The target was the gamma-butyrobetaine hydroxylase-like N-terminal domain-containing protein.

Target sequence: MLRCENIASIGDEVALAWSDGLETYVKYEDLRRACPCAKCQGEPDVTGKIISLGDVEYNENSFKLVRWENIGGYAFQFWWADGHSTGIYSYEYLRKLER

Starting minibinder sequence: PPDWRELIDEVLRRATNAASMADLMTELGEELVAAGDEEGLSLFVDEVVRRGVRSMSGNEQRFFRRISRRMRRLYLREIRERKRRQ

Backbone model:
Amino acid sequence: MLRCENIASIGDEVALAWSDGLETYVKYEDLRRACPCAKCQGEPDVTGKIISLGDVEYNENSFKLVRWENIGGYAFQFWWADGHSTGIYSYEYLRKLER
Amino acid sequence: PPDWRELIDEVLRRATNAASMADLMTELGEELVAAGDEEGLSLFVDEVVRRGVRSMSGNEQRFFRRISRRMRRLYLREIRERKRRQ
Repeated sequence: MLRCENIASIGDEVALAWSDGLETYVKYEDLRRACPCAKCQGEPDVTGKIISLGDVEYNENSFKLVRWENIGGYAFQFWWADGHSTGIYSYEYLRKLER
Repeated sequence: PPDWRELIDEVLRRATNAASMADLMTELGEELVAAGDEEGLSLFVDEVVRRGVRSMSGNEQRFFRRISRRMRRLYLREIRERKRRQ
């Protein structure tokens, strides 16, 4: 099972160290634009059609990371200076953001 | 202009762990970026790392050295890019 051994903000990036010895570096803007929450991805109706496109209006505060929290040892939640915090990024998802 | 020696002392005084030390390096390193002080930035990062890792575990030390080296590279690039735009 993949574990996150270290996380830190450095420069304009989040750095994560994984239990298999690999590291992930993600710029704040890339992390924010990849937010997996329903608001950012759009919400499907009962037929699967998206009733709300993920049309998030970003400002400069949307890309300023305020803090993070580990969720259950499998994900991170990130708080942004524009007040957005609803995304839960699994470790596997985070690994894939940095190709 | 910011005094990189005083910034080193401030990081080491305020930091409580590797993550807070990285946050402080980012925050205070930006003052050196804004001042365009390439030499001061390099000395700041090198000395914070040298003194800061003494309180870290082996895994933390390796992680902190790597992210600090990356930050120095990114910040030096930013200084040089700002100089080109002027």

All structures and binding effects described here were predicted by computation, and none was measured at the bench.

The first variant, p.Arg70Leu in helix 4 of the binder, was expected to be a far weaker binder than the starting design. Arg70 had formed a salt bridge with target Glu13 and lain against both that residue and Tyr25. Leucine offered a hydrophobic surface without the charge or the reach, and the variant could not be placed reliably on the target. Losing the ion pair was one plausible cause.

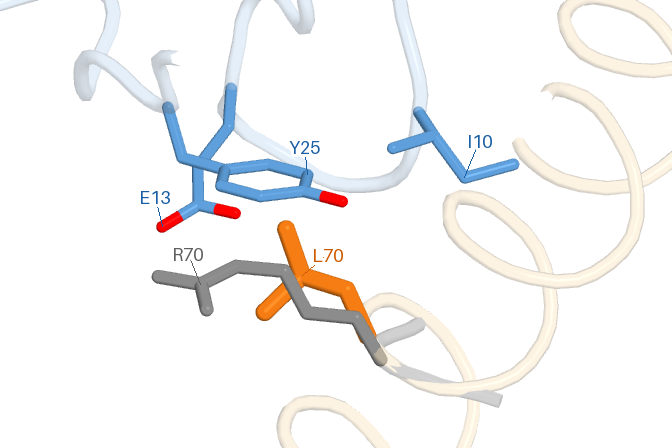
The p.Arg70Leu variant laid onto the earlier pose, with the old side chain in gray, the new one in orange, and target Ile10, Glu13 and Tyr25 in blue. Dashes in these pictures mark polar contacts in a single prediction; the description keeps to bonds found in a majority of the models.

With p.Leu74Met, one turn further along helix 4, predicted binding was greatly improved, and this variant became the running best. Leucine and methionine both rested against target Glu13, so no new partner accounted for the gain. The longer, unbranched methionine may have adapted more easily to the aliphatic part of the glutamate.

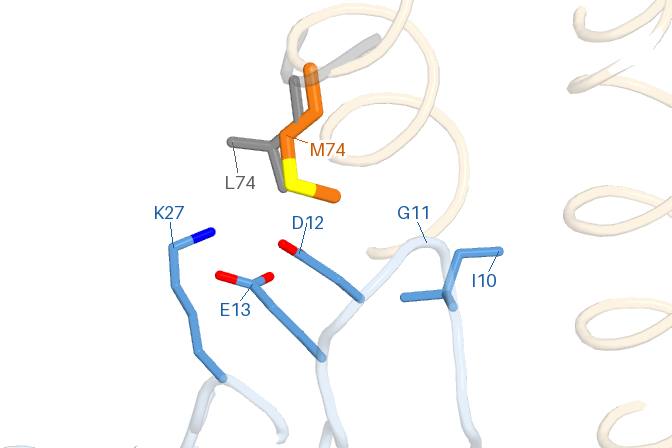
Binder p.Leu74Met beside target Ile10, Gly11, Asp12, Glu13 and Lys27.

The replacement p.Phe63Val, also in helix 4, was predicted to destabilize the complex severely. In the running best, the phenyl ring covered a patch of target strands made up of Asn6, Ile7, Ala8, Ala15, Leu16 and Ala17. With valine, no dependable binding mode emerged. The small alanine side chains probably left room for a broad, flat ring, a space that valine was too short to fill.

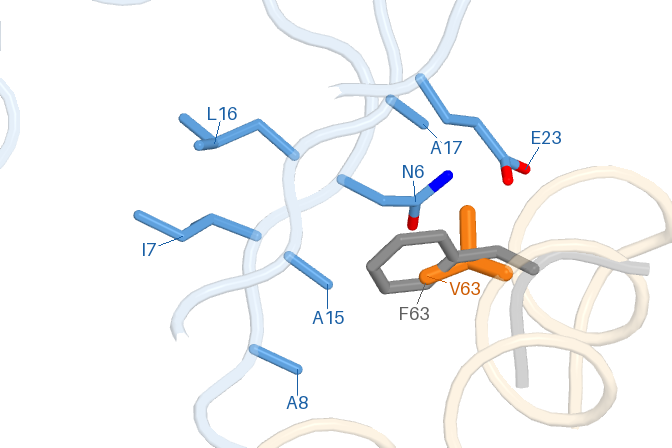
The p.Phe63Val variant laid onto the earlier pose, with target Asn6, Ile7, Ala8, Ala15, Leu16 and Ala17.

At binder position 70, p.Arg70Lys was predicted to be very harmful. Like arginine, lysine paired with target Glu13 and lay against Tyr25, so the contacts alone did not explain the loss. A positive charge was apparently not enough. The flat guanidinium group of arginine can make paired hydrogen bonds to a carboxylate and stack on an aromatic ring, and either ability could have mattered here.

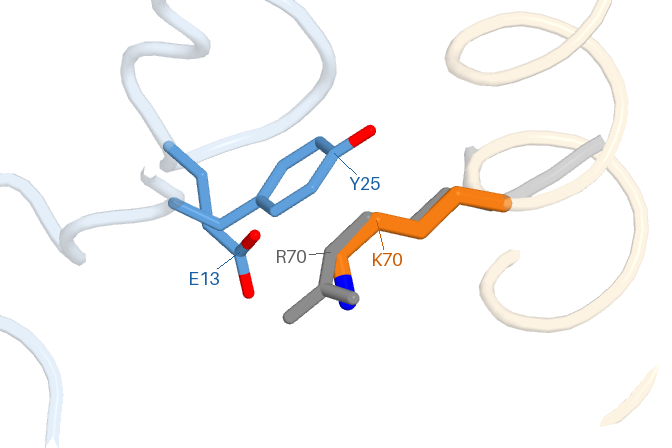
Binder p.Arg70Lys with target Glu13 and Tyr25.

In helix 2, p.Ala22His sharply reduced predicted binding. Alanine had only grazed target Ala8, Ser9 and Ile10, whereas histidine made a hydrogen bond to the Ser9 backbone. Binder Phe63 also gained contact with target Glu23, and binder Arg70 with target Ile10. However, binder Thr26 lost both its hydrogen bond and its packing at target Gly11, and binder Ala19 came away from target Trp68. The larger side chain seemed to have levered helix 2 out of its seat.

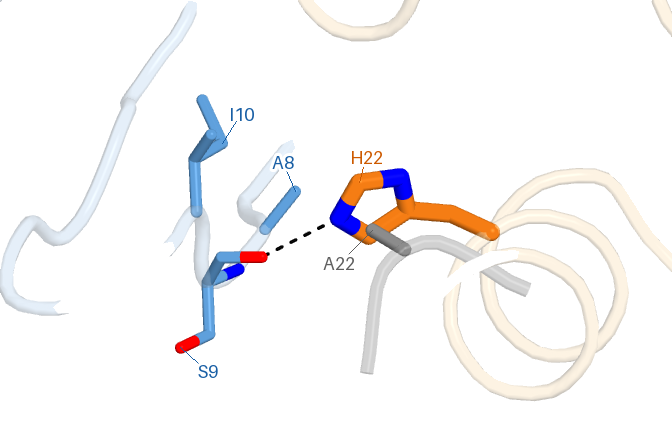
Binder p.Ala22His next to target Ala8, Ser9 and Ile10.

The charge reversal p.Arg69Glu in helix 4 was predicted to stabilize the complex, and it joined Met74 in the running best. Neither side chain made a lasting contact with the target, so the effect was presumably indirect. Elsewhere, binder Arg70 and Met74 both came to rest on target Ile10, while binder Ala19 lost its packing against target Trp68. A glutamate might have eased repulsion among the many arginines of helix 4, though the contacts could not establish that.

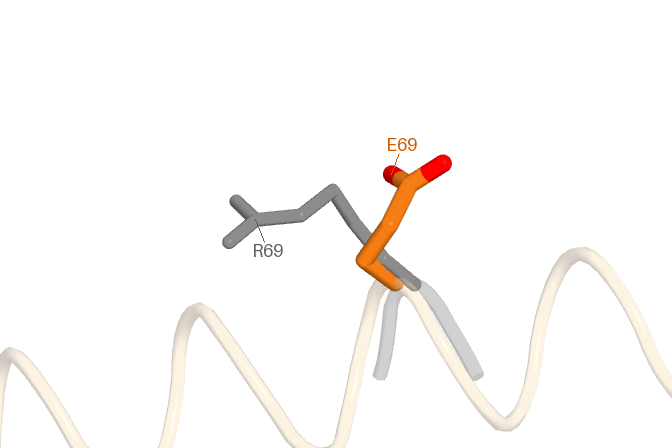
Binder p.Arg69Glu, with no target residue near enough to be drawn.

The variant carrying p.Glu60Asn, early in helix 4, was expected to be a weaker binder than the running best. Glutamate had merely brushed target Asn6, and asparagine formed a hydrogen bond with it. The contacts gave no reason for the decline. An added hydrogen bond need not be a net gain, since both partners must give up bonds to water to make it.

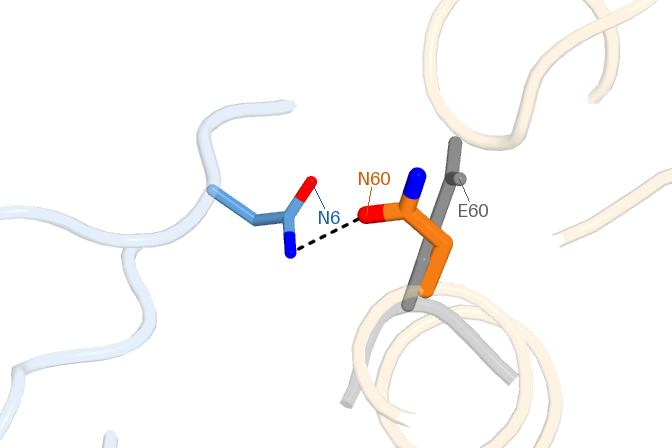
Binder p.Glu60Asn near target Asn6.

Another charge reversal, p.Arg70Glu, was predicted to be strongly destabilizing. In the running best, Arg70 lay against target Ile10 and Tyr25 and held its salt bridge to Glu13. The glutamate variant had no convincing position on the target. In the old arrangement it would have set one carboxylate near another, probably turning attraction into repulsion while also giving up packing surface.

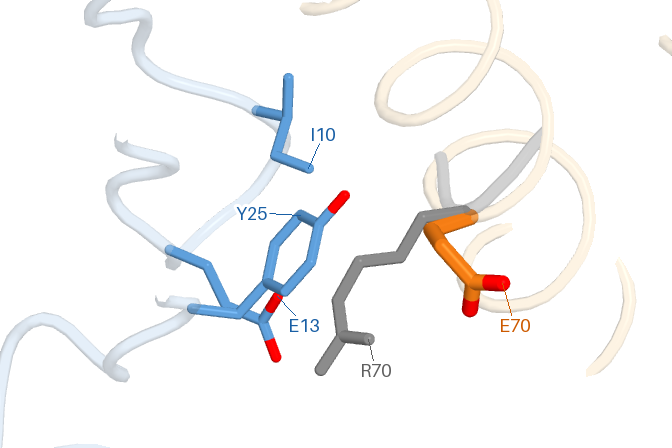
The p.Arg70Glu variant laid onto the earlier pose, with target Ile10, Glu13 and Tyr25.

At the neighbouring position, p.Met71Leu was predicted to be helpful, and it was carried forward with Glu69 and Met74. Both side chains packed against target Ile10. With leucine, binder Phe63 picked up target Leu16, and the packing of binder Arg70 shifted from target Ile10 to Glu13. Leucine has fewer rotatable bonds than methionine and may have given the isoleucine a better-defined hydrophobic partner.

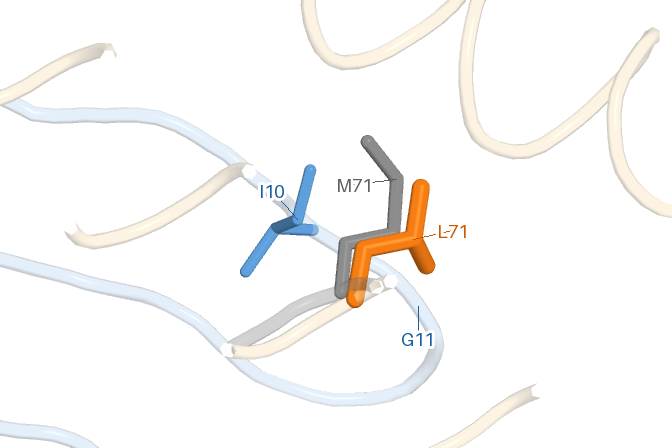
Binder p.Met71Leu with target Ile10 and Gly11.

Back in helix 2, p.Thr26Ser left predicted binding essentially unchanged, and the running best kept its threonine. Thr26 had both hydrogen-bonded to the backbone of target Gly11, in a short loop between strands, and packed against it. Serine preserved the hydrogen bond and gave up the packing, which suggested that the methyl group contributed little.

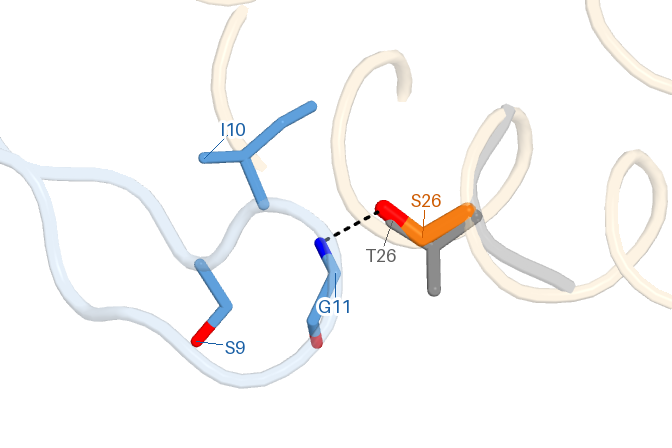
Binder p.Thr26Ser beside target Ser9, Ile10 and Gly11.

The replacement p.Asn59Ser, near the beginning of helix 4, was predicted to be harmless but brought no advantage and was not kept. Asparagine had made a hydrogen bond to target Glu5, whereas serine only skimmed target Asn6. Binder Phe63 also lost its contact with target Leu16. Neither of the lost interactions appeared to be essential.

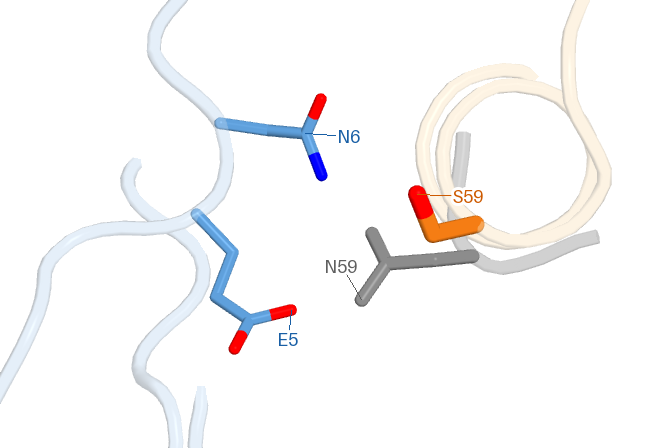
Binder p.Asn59Ser near target Glu5 and Asn6.

With p.Arg66Ser in helix 4, the design was expected to bind about as well as the running best, which stayed in place. Arg66 had lain along target Glu23 and formed a salt bridge with it, and serine made a hydrogen bond there instead. Binder Ile67 gained contact with target Tyr25, while binder Arg70 stopped packing against target Glu13. Either the salt bridge to Glu23 was worth little or the new contacts made up for it.

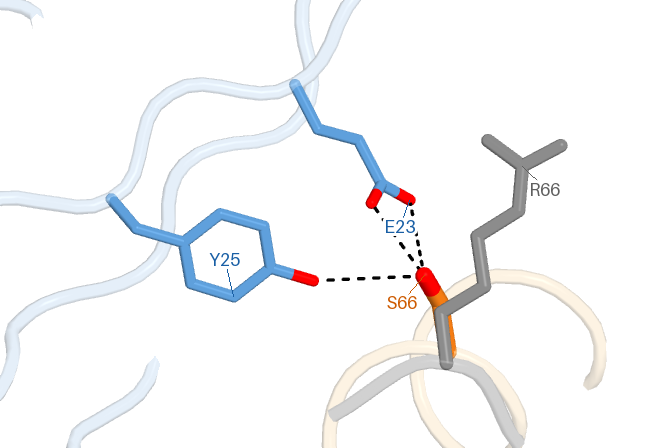
Binder p.Arg66Ser with target Glu23 and Tyr25.

When p.Arg70Lys was tried again, now alongside Glu69 and Leu71, predicted binding was reduced, though less steeply than before. Lysine retained the salt bridge to target Glu13 and the contact with Tyr25, but lacked the arginine's packing against Glu13. Binder Met74 also moved from target Glu13 to Gly11. A loss in both backgrounds supported the idea that the shape of arginine mattered as well as its charge.

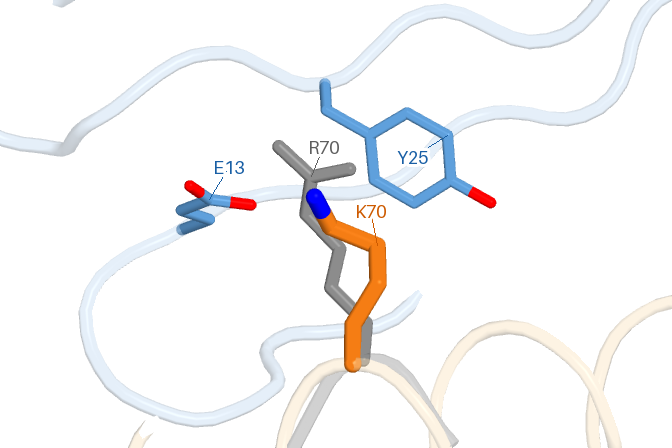
Binder p.Arg70Lys alongside target Glu13 and Tyr25.

The helix 2 variant p.Ala22Tyr was expected to be a much weaker binder. Where alanine had only lightly touched the target strand, tyrosine packed against Ala8 and hydrogen-bonded to the Ser9 backbone. Meanwhile, binder Phe63 lost target Ile7 and Leu16. As with histidine, a bulky residue made local contacts at the expense of others, probably because helix 2 ran too close to the strand to accommodate it.

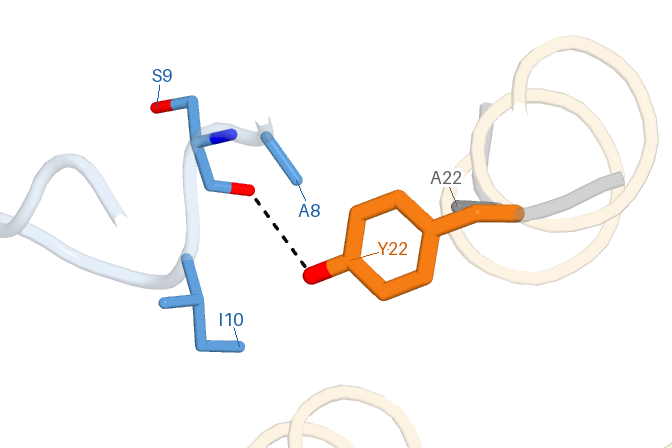
Binder p.Ala22Tyr with target Ala8, Ser9 and Ile10, the old binder laid onto the new pose.

Predicted binding was about the same after p.Arg66His, so arginine remained at that position. Histidine still packed against target Glu23, with a hydrogen bond in place of the salt bridge, and binder Ile67 again reached target Tyr25. Together with the serine variant, this suggested that position 66 accepted polar side chains of quite different sizes.

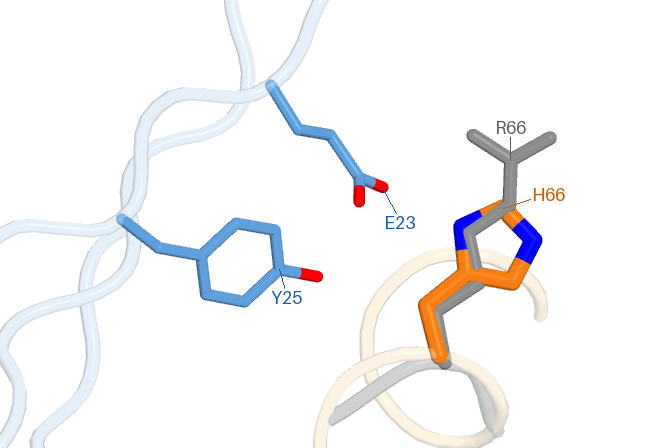
Binder p.Arg66His beside target Glu23 and Tyr25.

The replacement p.Phe63Leu was predicted to be highly harmful. Phenylalanine had spanned the target strands from Asn6, Ile7 and Ala8 across to Ala15, Leu16 and Ala17, and with leucine the binder found no trustworthy placement. Leucine is larger than valine and also hydrophobic, yet it too could not stand in for the ring. The patch therefore seemed to need the breadth and flatness of an aromatic side chain.

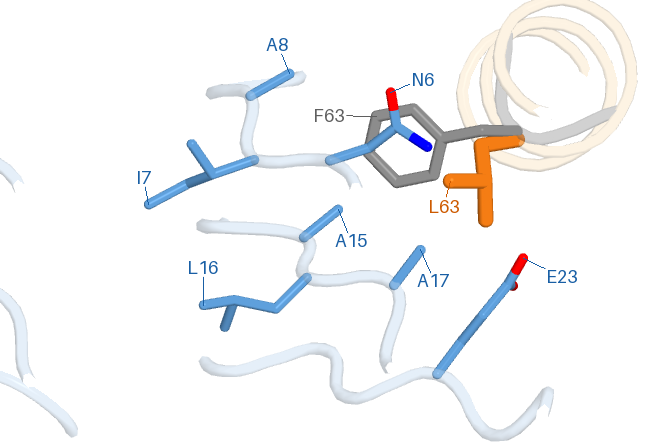
The p.Phe63Leu variant superposed on the earlier pose, with target Asn6, Ile7, Ala8, Ala15, Leu16 and Ala17.

In helix 2, p.Thr26Leu was predicted to destabilize the complex greatly. Threonine had sat against target Gly11 and bonded to its backbone, and no reliable arrangement was obtained with leucine. Since serine had been tolerated, the likely causes were the missing hydroxyl, the extra bulk against the loop, or both. This variant could not separate the two.

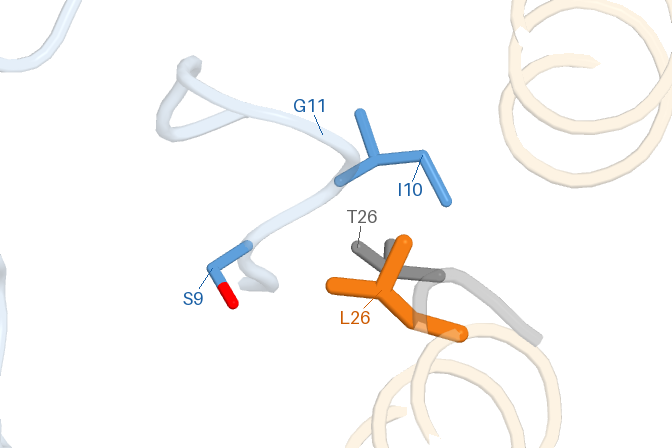
Binder p.Thr26Leu with target Ser9, Ile10 and Gly11.

Earlier in the same helix, p.Ala19Ser was predicted to be harmless, without a gain that would have carried it forward. Alanine and serine alike made only glancing contact with target Ile7, Ala8 and Trp68. The position appeared to lie at the rim of the interface, where an added hydroxyl made little difference.

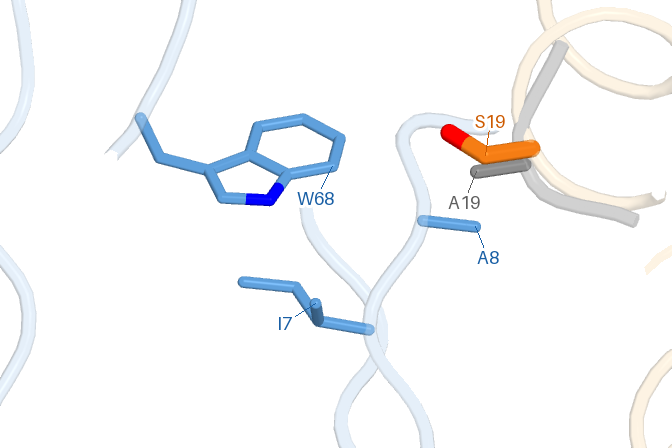
Binder p.Ala19Ser near target Ile7, Ala8 and Trp68.

With p.Leu71Ile in helix 4, predicted binding was much reduced. Isoleucine still touched target Ile10, but binder Phe63 lost target Leu16 and binder Arg70 no longer packed against target Glu13. Each of those contacts had disappeared in another variant at no evident cost, so they hardly explained so large an effect. Branching at the beta carbon, which neither methionine nor leucine has, may have fitted poorly in the helix or against Ile10.

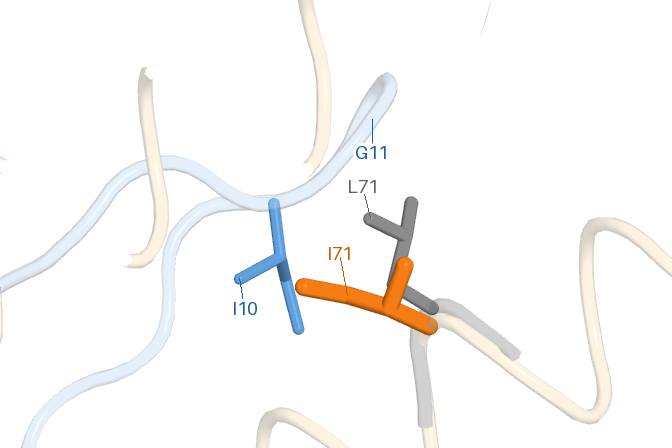
Binder p.Leu71Ile next to target Ile10 and Gly11.

The best design overall combined p.Arg69Glu, p.Met71Leu and p.Leu74Met. It was expected to be a far stronger binder than the starting design, and its interface was modelled with confidence.

Final sequence: PPDWRELIDEVLRRATNAASMADLMTELGEELVAAGDEEGLSLFVDEVVRRGVRSMSGNEQRFFRRISERLRRMYLREIRERKRRQ

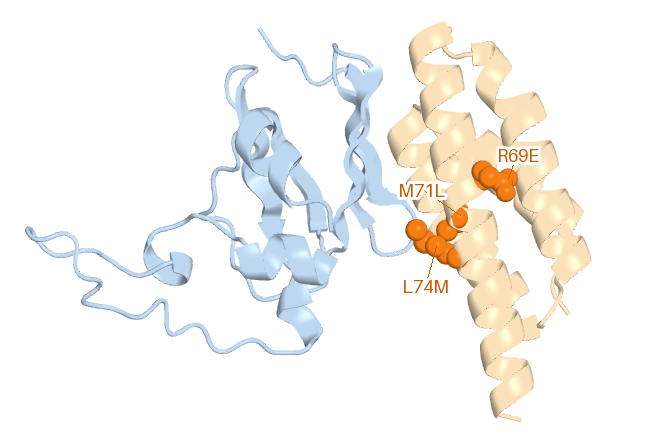
The whole final complex, with the target in pale blue, the binder in pale orange, and binder Glu69, Leu71 and Met74 as orange spheres.

Taken together, the predictions favored a binder that laid helix 4 across the target's strands, anchored by phenylalanine at position 63 over the patch around target Ala8, Ala15 and Ala17, and by arginine at 70 against target Glu13 and Tyr25. Target Ile10 was best served by leucine at 71, beside binder Ile67, which was never varied. Methionine was preferred to leucine at 74, and glutamate to arginine at the non-contacting position 69. On helix 2, the predictions favored a small side chain at 22 and a small hydroxyl-bearing one at 26 to meet the backbone of target Gly11. Binder positions 19, 59 and 66 tolerated the polar replacements tried. The predictions argued against smaller aliphatic residues at 63, departures from arginine at 70 (even to lysine), bulk at 22 or 26, isoleucine at 71 and asparagine at 60.